Researcher: The target is an ABM domain-containing protein from Roseobacter: MGVSEPVAEVVTFRLATGVAPEEFLKAANGIAPFLRASGAVISRTLSVDADGLWTDHITWTSMSAAKTAAQELMQRPEAMPMLKAIEEGSATMRHAPIMLTMD

The starting antibody Fv, numbered sequentially along each chain, is: VH: EVKLEESGGGLVQPGGSMKLSCVASGFTSGYTFINWVRQSPEKGLEWVAEIEIFFGNAVTYYAESVKGRFTISSDKSKRSVYLQMNNLRAEDTGIYFCSLNYVRVTYWGQGTLVTVSS VL: QAVVTQESALTTSPGETVTLTCRSSTGAFLHGDDANWVQEKPDHLFTGLIGGTNIKNPGVPARFSGSLIGDKAALTITGAQTDDEAIYFCALEYNNHTVFGGGTKLTVL

Modeller: All structures and binding effects here are computed, not measured.

Researcher: What does heavy G30→L do in CDR-H1?

Modeller: It is predicted to be neutral. Glycine only grazes target M74, while leucine rests against it, but the added contact brings no clear gain. Glycine stays.

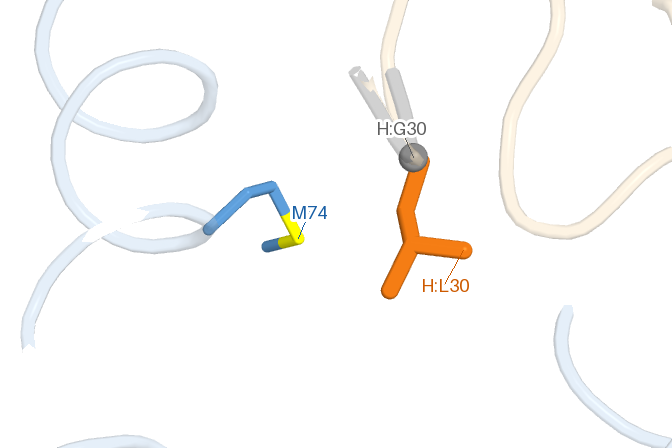
Heavy G30→L beside target M74, with the old side chain gray, the new one orange and target residues blue. In every panel, a dashed line is a polar contact in that particular model; the text follows the consensus of the predictions, so the two can differ.

Researcher: And heavy F54→H, in CDR-H2?

Modeller: Computed binding goes down. Phenylalanine lies against target V11, M74, A91, T92 and M93. Histidine keeps the last two and hydrogen-bonds to the M93 backbone, but loses the rest. This largely nonpolar patch seems to prefer the greasier ring, so F54 remains.

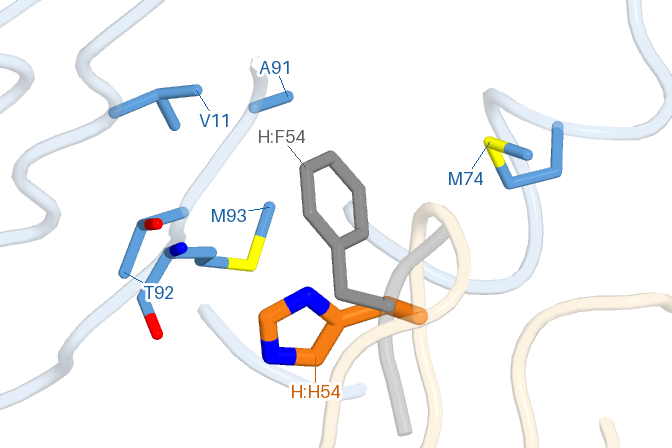
Heavy F54→H with target V11, M74, A91, T92 and M93.

Researcher: What about heavy E50→L + light D34→N?

Modeller: The mutant ranks about the same and is set aside. Heavy position 50 hardly reaches target K67 either way. In CDR-L1, asparagine gives up aspartate's close fit against target S64 but still has a hydrogen bond there, now involving backbone.

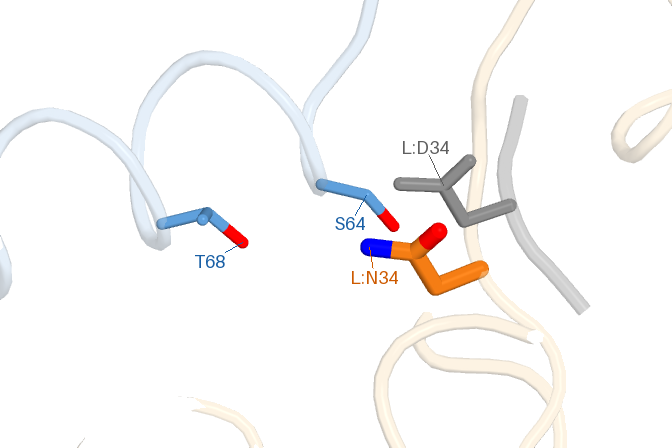
Light D34→N with target S64 and T68.

Researcher: Light H31→N, also in CDR-L1?

Modeller: Computed binding holds level, and histidine stays. It sits against target S4, whereas asparagine just brushes V3, suggesting that little depends on this contact with the target's N-terminal loop.

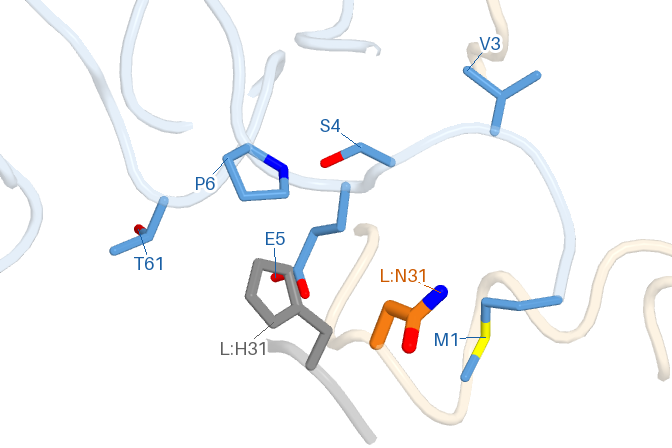
Light H31→N near target V3, S4 and their neighbours.

Researcher: How does heavy G30→E + heavy N57→R fare?

Modeller: It is predicted to be neutral, so neither swap is kept. Glutamate, like glycine, scarcely meets target M74. In CDR-H2, arginine trades asparagine's hydrogen bond to the target A91 backbone for one to the G89 backbone, and leans on T92. One donor plausibly stands in for another.

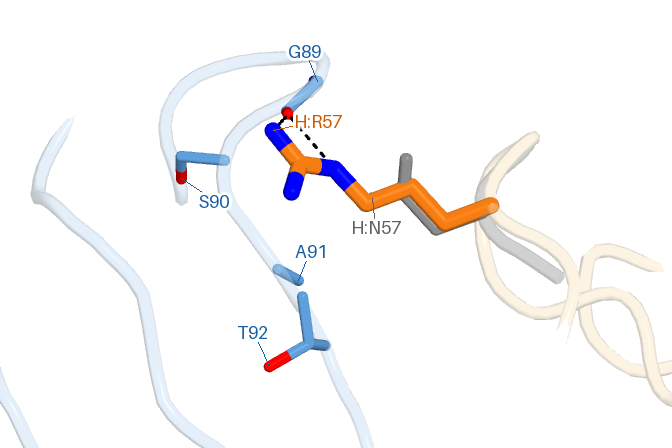
Heavy N57→R with target G89, S90, A91 and T92.

Researcher: What happens with heavy Y102→H, in CDR-H3?

Modeller: It ranks better and becomes the best design so far. Tyrosine's hydrogen bond to target Q75 goes, and histidine lies against target Q71 instead. Heavy V103 also settles against Q71, and heavy R104 gains a hydrogen bond to target T68. The smaller ring may let the loop sit more snugly on this helix.

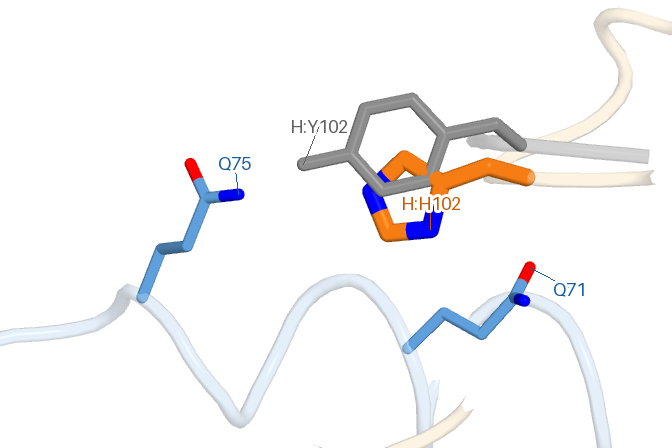
Heavy Y102→H with target Q71 and Q75.

Researcher: On that background, light G32→R + light D33→E?

Modeller: Computed binding is about unchanged, and the pair is dropped. Arginine finds no stable partner where glycine made only glancing contacts. Glutamate reaches further than aspartate, touching target S62 and hydrogen-bonding to M63 and S64. Light E93 gains a salt bridge to target K67, but heavy R104 loses its bond to T68, so gains and losses may cancel.

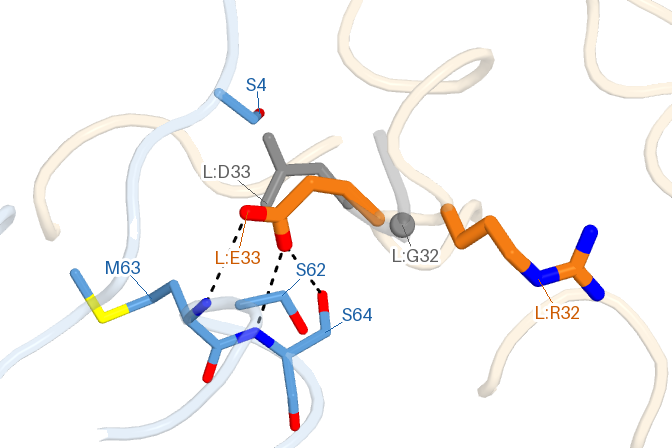
Light G32→R + light D33→E with target S4, S62, M63 and S64.

Researcher: Heavy N57→I + light G27→A?

Modeller: This mutant ranks far worse and is discarded. Asparagine hydrogen-bonds to the backbone at target G89 and A91, which isoleucine's side chain cannot do, and heavy V59 loses contact with target R94. Light position 27 has no lasting target contact either way, so heavy I57 is the likelier cause, though it is not isolated.

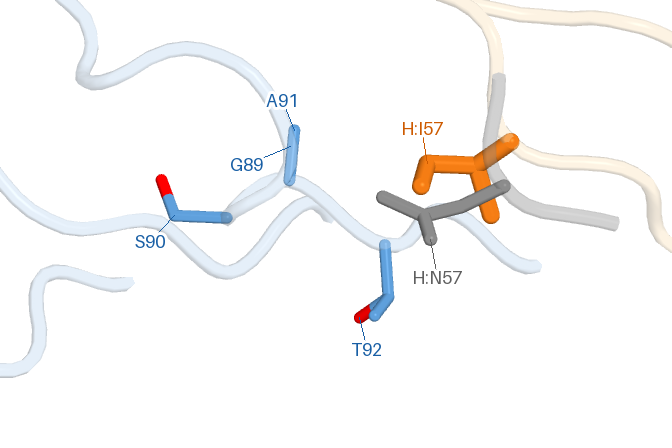
Heavy N57→I with target G89, S90, A91 and T92.

Researcher: What of heavy F33→D + heavy V103→I?

Modeller: The pair is predicted to be beneficial and joins the best design so far. In CDR-H1, a ring lying on target K67 and Q71 gives way to a salt bridge with K67, and heavy E50 and light E93 also pair with that lysine. Isoleucine keeps valine's backbone hydrogen bond to target Q71 and its contacts with Q71 and E72. Charge matching is an appealing explanation, but neither swap can be credited alone.

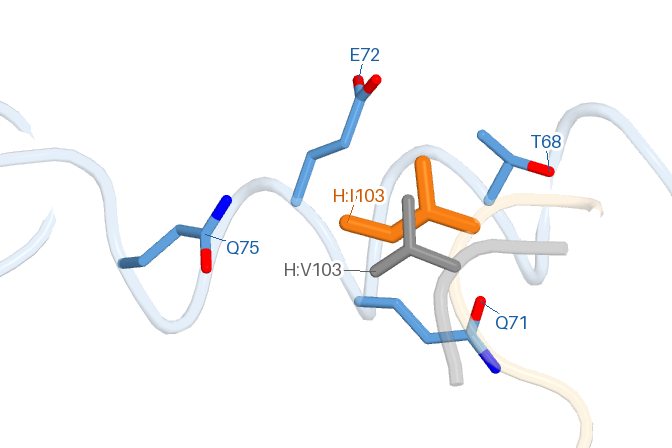
Heavy V103→I with target T68, Q71, E72 and Q75.

Researcher: And heavy N101→P, in CDR-H3?

Modeller: Computed binding goes down sharply, so asparagine stays. The backbone hydrogen bonds to target Q71 from both heavy N101 and heavy I103 disappear, and heavy Y31 loses target K67 and M74. Proline lacks a backbone NH and restricts the chain, which probably distorts the loop.

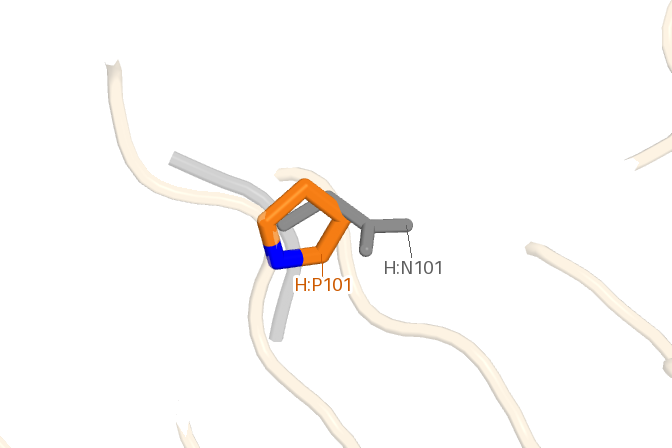
Heavy N101→P, with no target residue close enough to be drawn.

Researcher: Light L30→T + light E93→L?

Modeller: They rank about level and are not adopted. Threonine sits closer to target G2 than leucine does. In CDR-L3, the new leucine exchanges a salt bridge with target K67 for nonpolar contact with M63, while heavy E52 gains a hydrogen bond to target H95. That salt bridge appears replaceable.

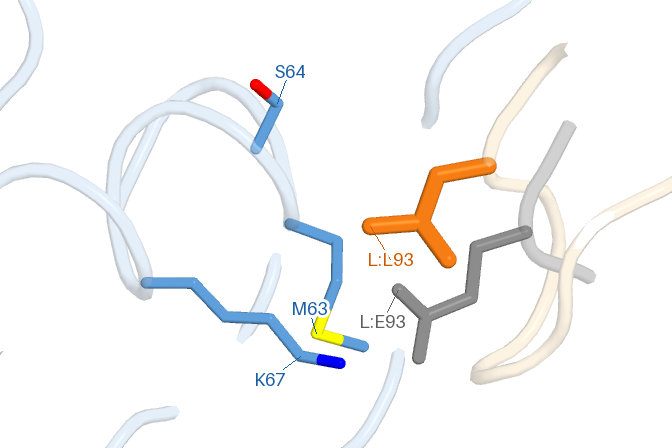
Light E93→L with target M63, S64 and K67.

Researcher: How about heavy Y31→R + heavy R104→L?

Modeller: It is predicted to be strongly deleterious and is dropped. In the best design so far, the CDR-H1 tyrosine nestles among target K67, A70, Q71, M74 and M93, and the CDR-H3 arginine hydrogen-bonds to S64 and T68. The mutant has no reliable modelled placement, so its contacts are unknown. A positive charge near K67 could be unwelcome, but either swap may contribute.

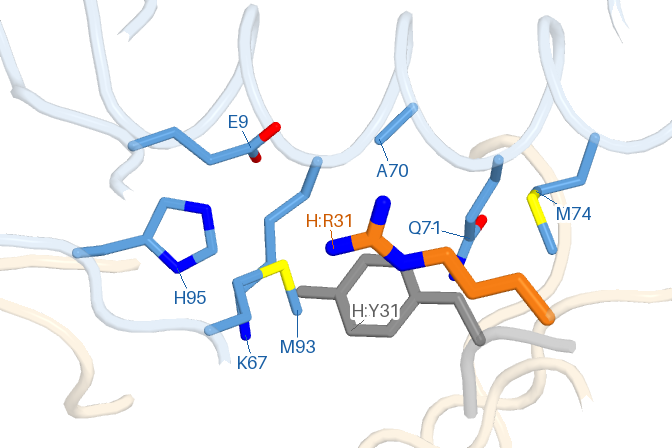
Heavy Y31→R among target residues including K67, A70, Q71, M74 and M93.

Researcher: Heavy V59→F, in CDR-H2?

Modeller: It ranks far worse, and valine remains. Valine rests on target R94, while with phenylalanine the binding arrangement becomes uncertain. The ring may be too bulky beside this strand, though there are no dependable contacts to show it.

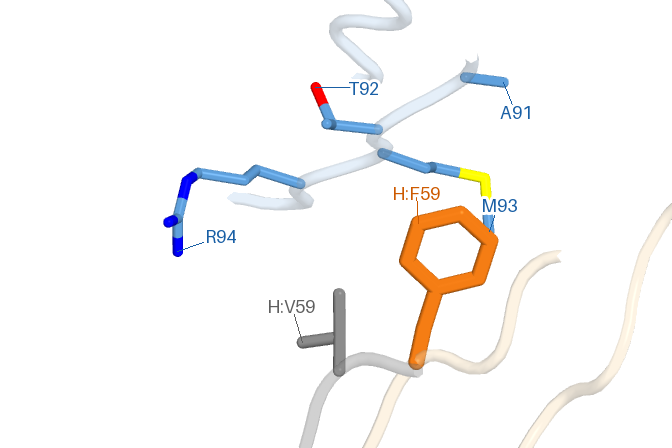
Heavy V59→F with target A91, T92, M93 and R94.

Researcher: What does heavy N57→F + light N96→H give?

Modeller: Computed binding drops steeply, and both asparagines stay. Heavy N57 bonds to the target backbone at G89 and A91, and light N96, in CDR-L3, does so at H95. The mutant cannot be placed with confidence. Disrupting those bonds is a plausible cause, but the blame cannot be divided.

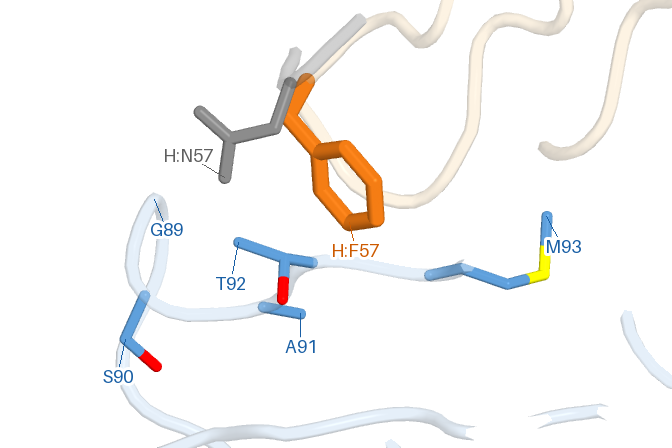
Heavy N57→F beside target G89 through M93.

Researcher: And heavy F55→L + heavy R104→K?

Modeller: This ranks better and is now the best design so far. In CDR-H2, leucine touches target A91 in place of phenylalanine's M74 and L83. Lysine keeps arginine's contact with target T68 but not its hydrogen bonds to S64 and T68, while light D33 gains one to target S4. These contacts do not readily explain the gain or separate the swaps.

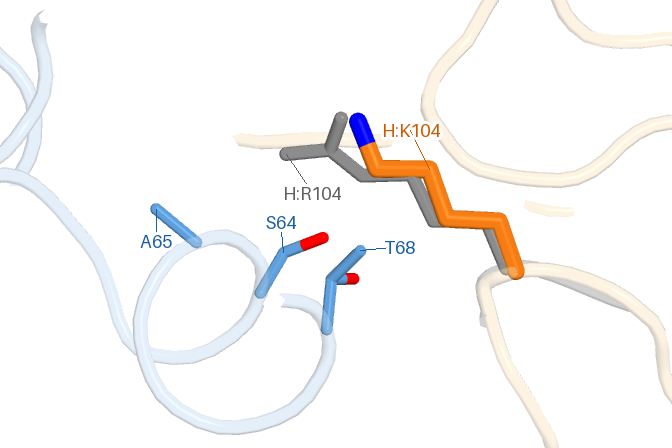
Heavy R104→K with target S64, A65 and T68.

Researcher: Heavy Y31→N + heavy N57→G?

Modeller: It is predicted to be markedly deleterious and is not kept. Of tyrosine's partners on the target, asparagine retains only M74. Glycine loses the hydrogen bonds to target G89 and A91, and heavy F54, V59 and H102 lose contacts too. Both swaps probably remove useful support.

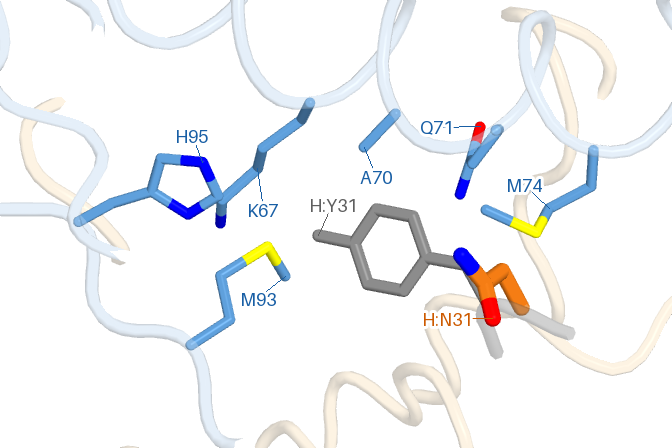
Heavy Y31→N with target K67, A70, Q71, M74, M93 and H95.

Researcher: What about heavy Y31→G alone?

Modeller: Computed binding goes down a long way, so tyrosine stays. Glycine makes a backbone hydrogen bond to target Q71 but loses all the ring's packing, and new contacts from heavy L55 do not compensate. This isolates heavy Y31 as important, probably because its ring spans the target's helix and the strand at M93.

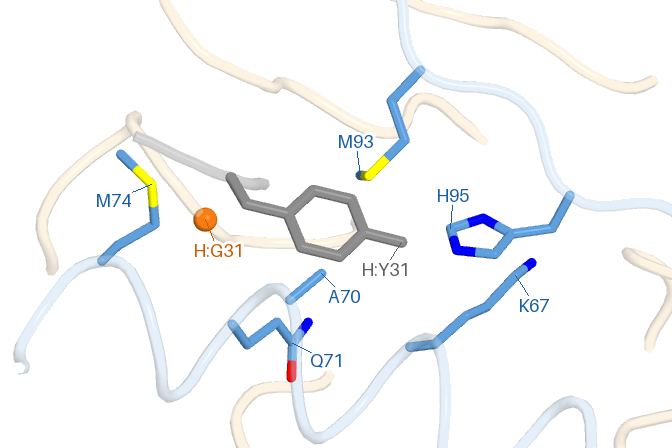
Heavy Y31→G with target K67, A70, Q71, M74, M93 and H95.

Researcher: Which design is best overall?

Modeller: The one carrying heavy F33→D + F55→L + Y102→H + V103→I + R104→K, with the light chain unchanged. It ranks far better than the start, and its interface is predicted with confidence: VH: EVKLEESGGGLVQPGGSMKLSCVASGFTSGYTDINWVRQSPEKGLEWVAEIEIFLGNAVTYYAESVKGRFTISSDKSKRSVYLQMNNLRAEDTGIYFCSLNHIKVTYWGQGTLVTVSS VL: QAVVTQESALTTSPGETVTLTCRSSTGAFLHGDDANWVQEKPDHLFTGLIGGTNIKNPGVPARFSGSLIGDKAALTITGAQTDDEAIYFCALEYNNHTVFGGGTKLTVL

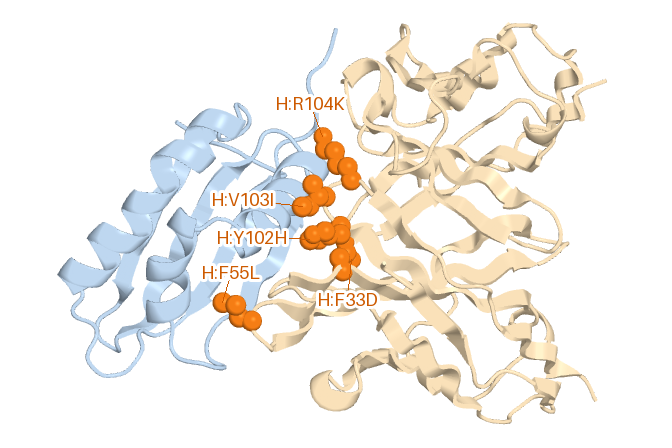
The whole final complex, with the target pale blue, the binder pale orange and side chains that differ from the start as orange spheres.

Researcher: What does this target want from a binder?

Modeller: The predictions favor aromatic rings at heavy Y31 and F54, covering the surface around target M74 and M93. They favor an intact CDR-H3 backbone at heavy 101 and 103, hydrogen-bonding to target Q71, with histidine rather than tyrosine at 102. Acidic side chains suit target K67, as heavy E50, heavy E52 and light E93 do in the final model, though not every one seems necessary.

Along the target's G89 to H95 stretch, they favor a compact residue at heavy 59 and, on evidence from paired swaps, hydrogen-bond donors at heavy 57 and perhaps light 96. Heavy 30 and the tested CDR-L1 positions from 30 to 34 look tolerant. They argue against stripping the ring from heavy 31, putting histidine at 54, proline at 101 or a bulky ring at 59, and probably against a nonpolar residue at 57.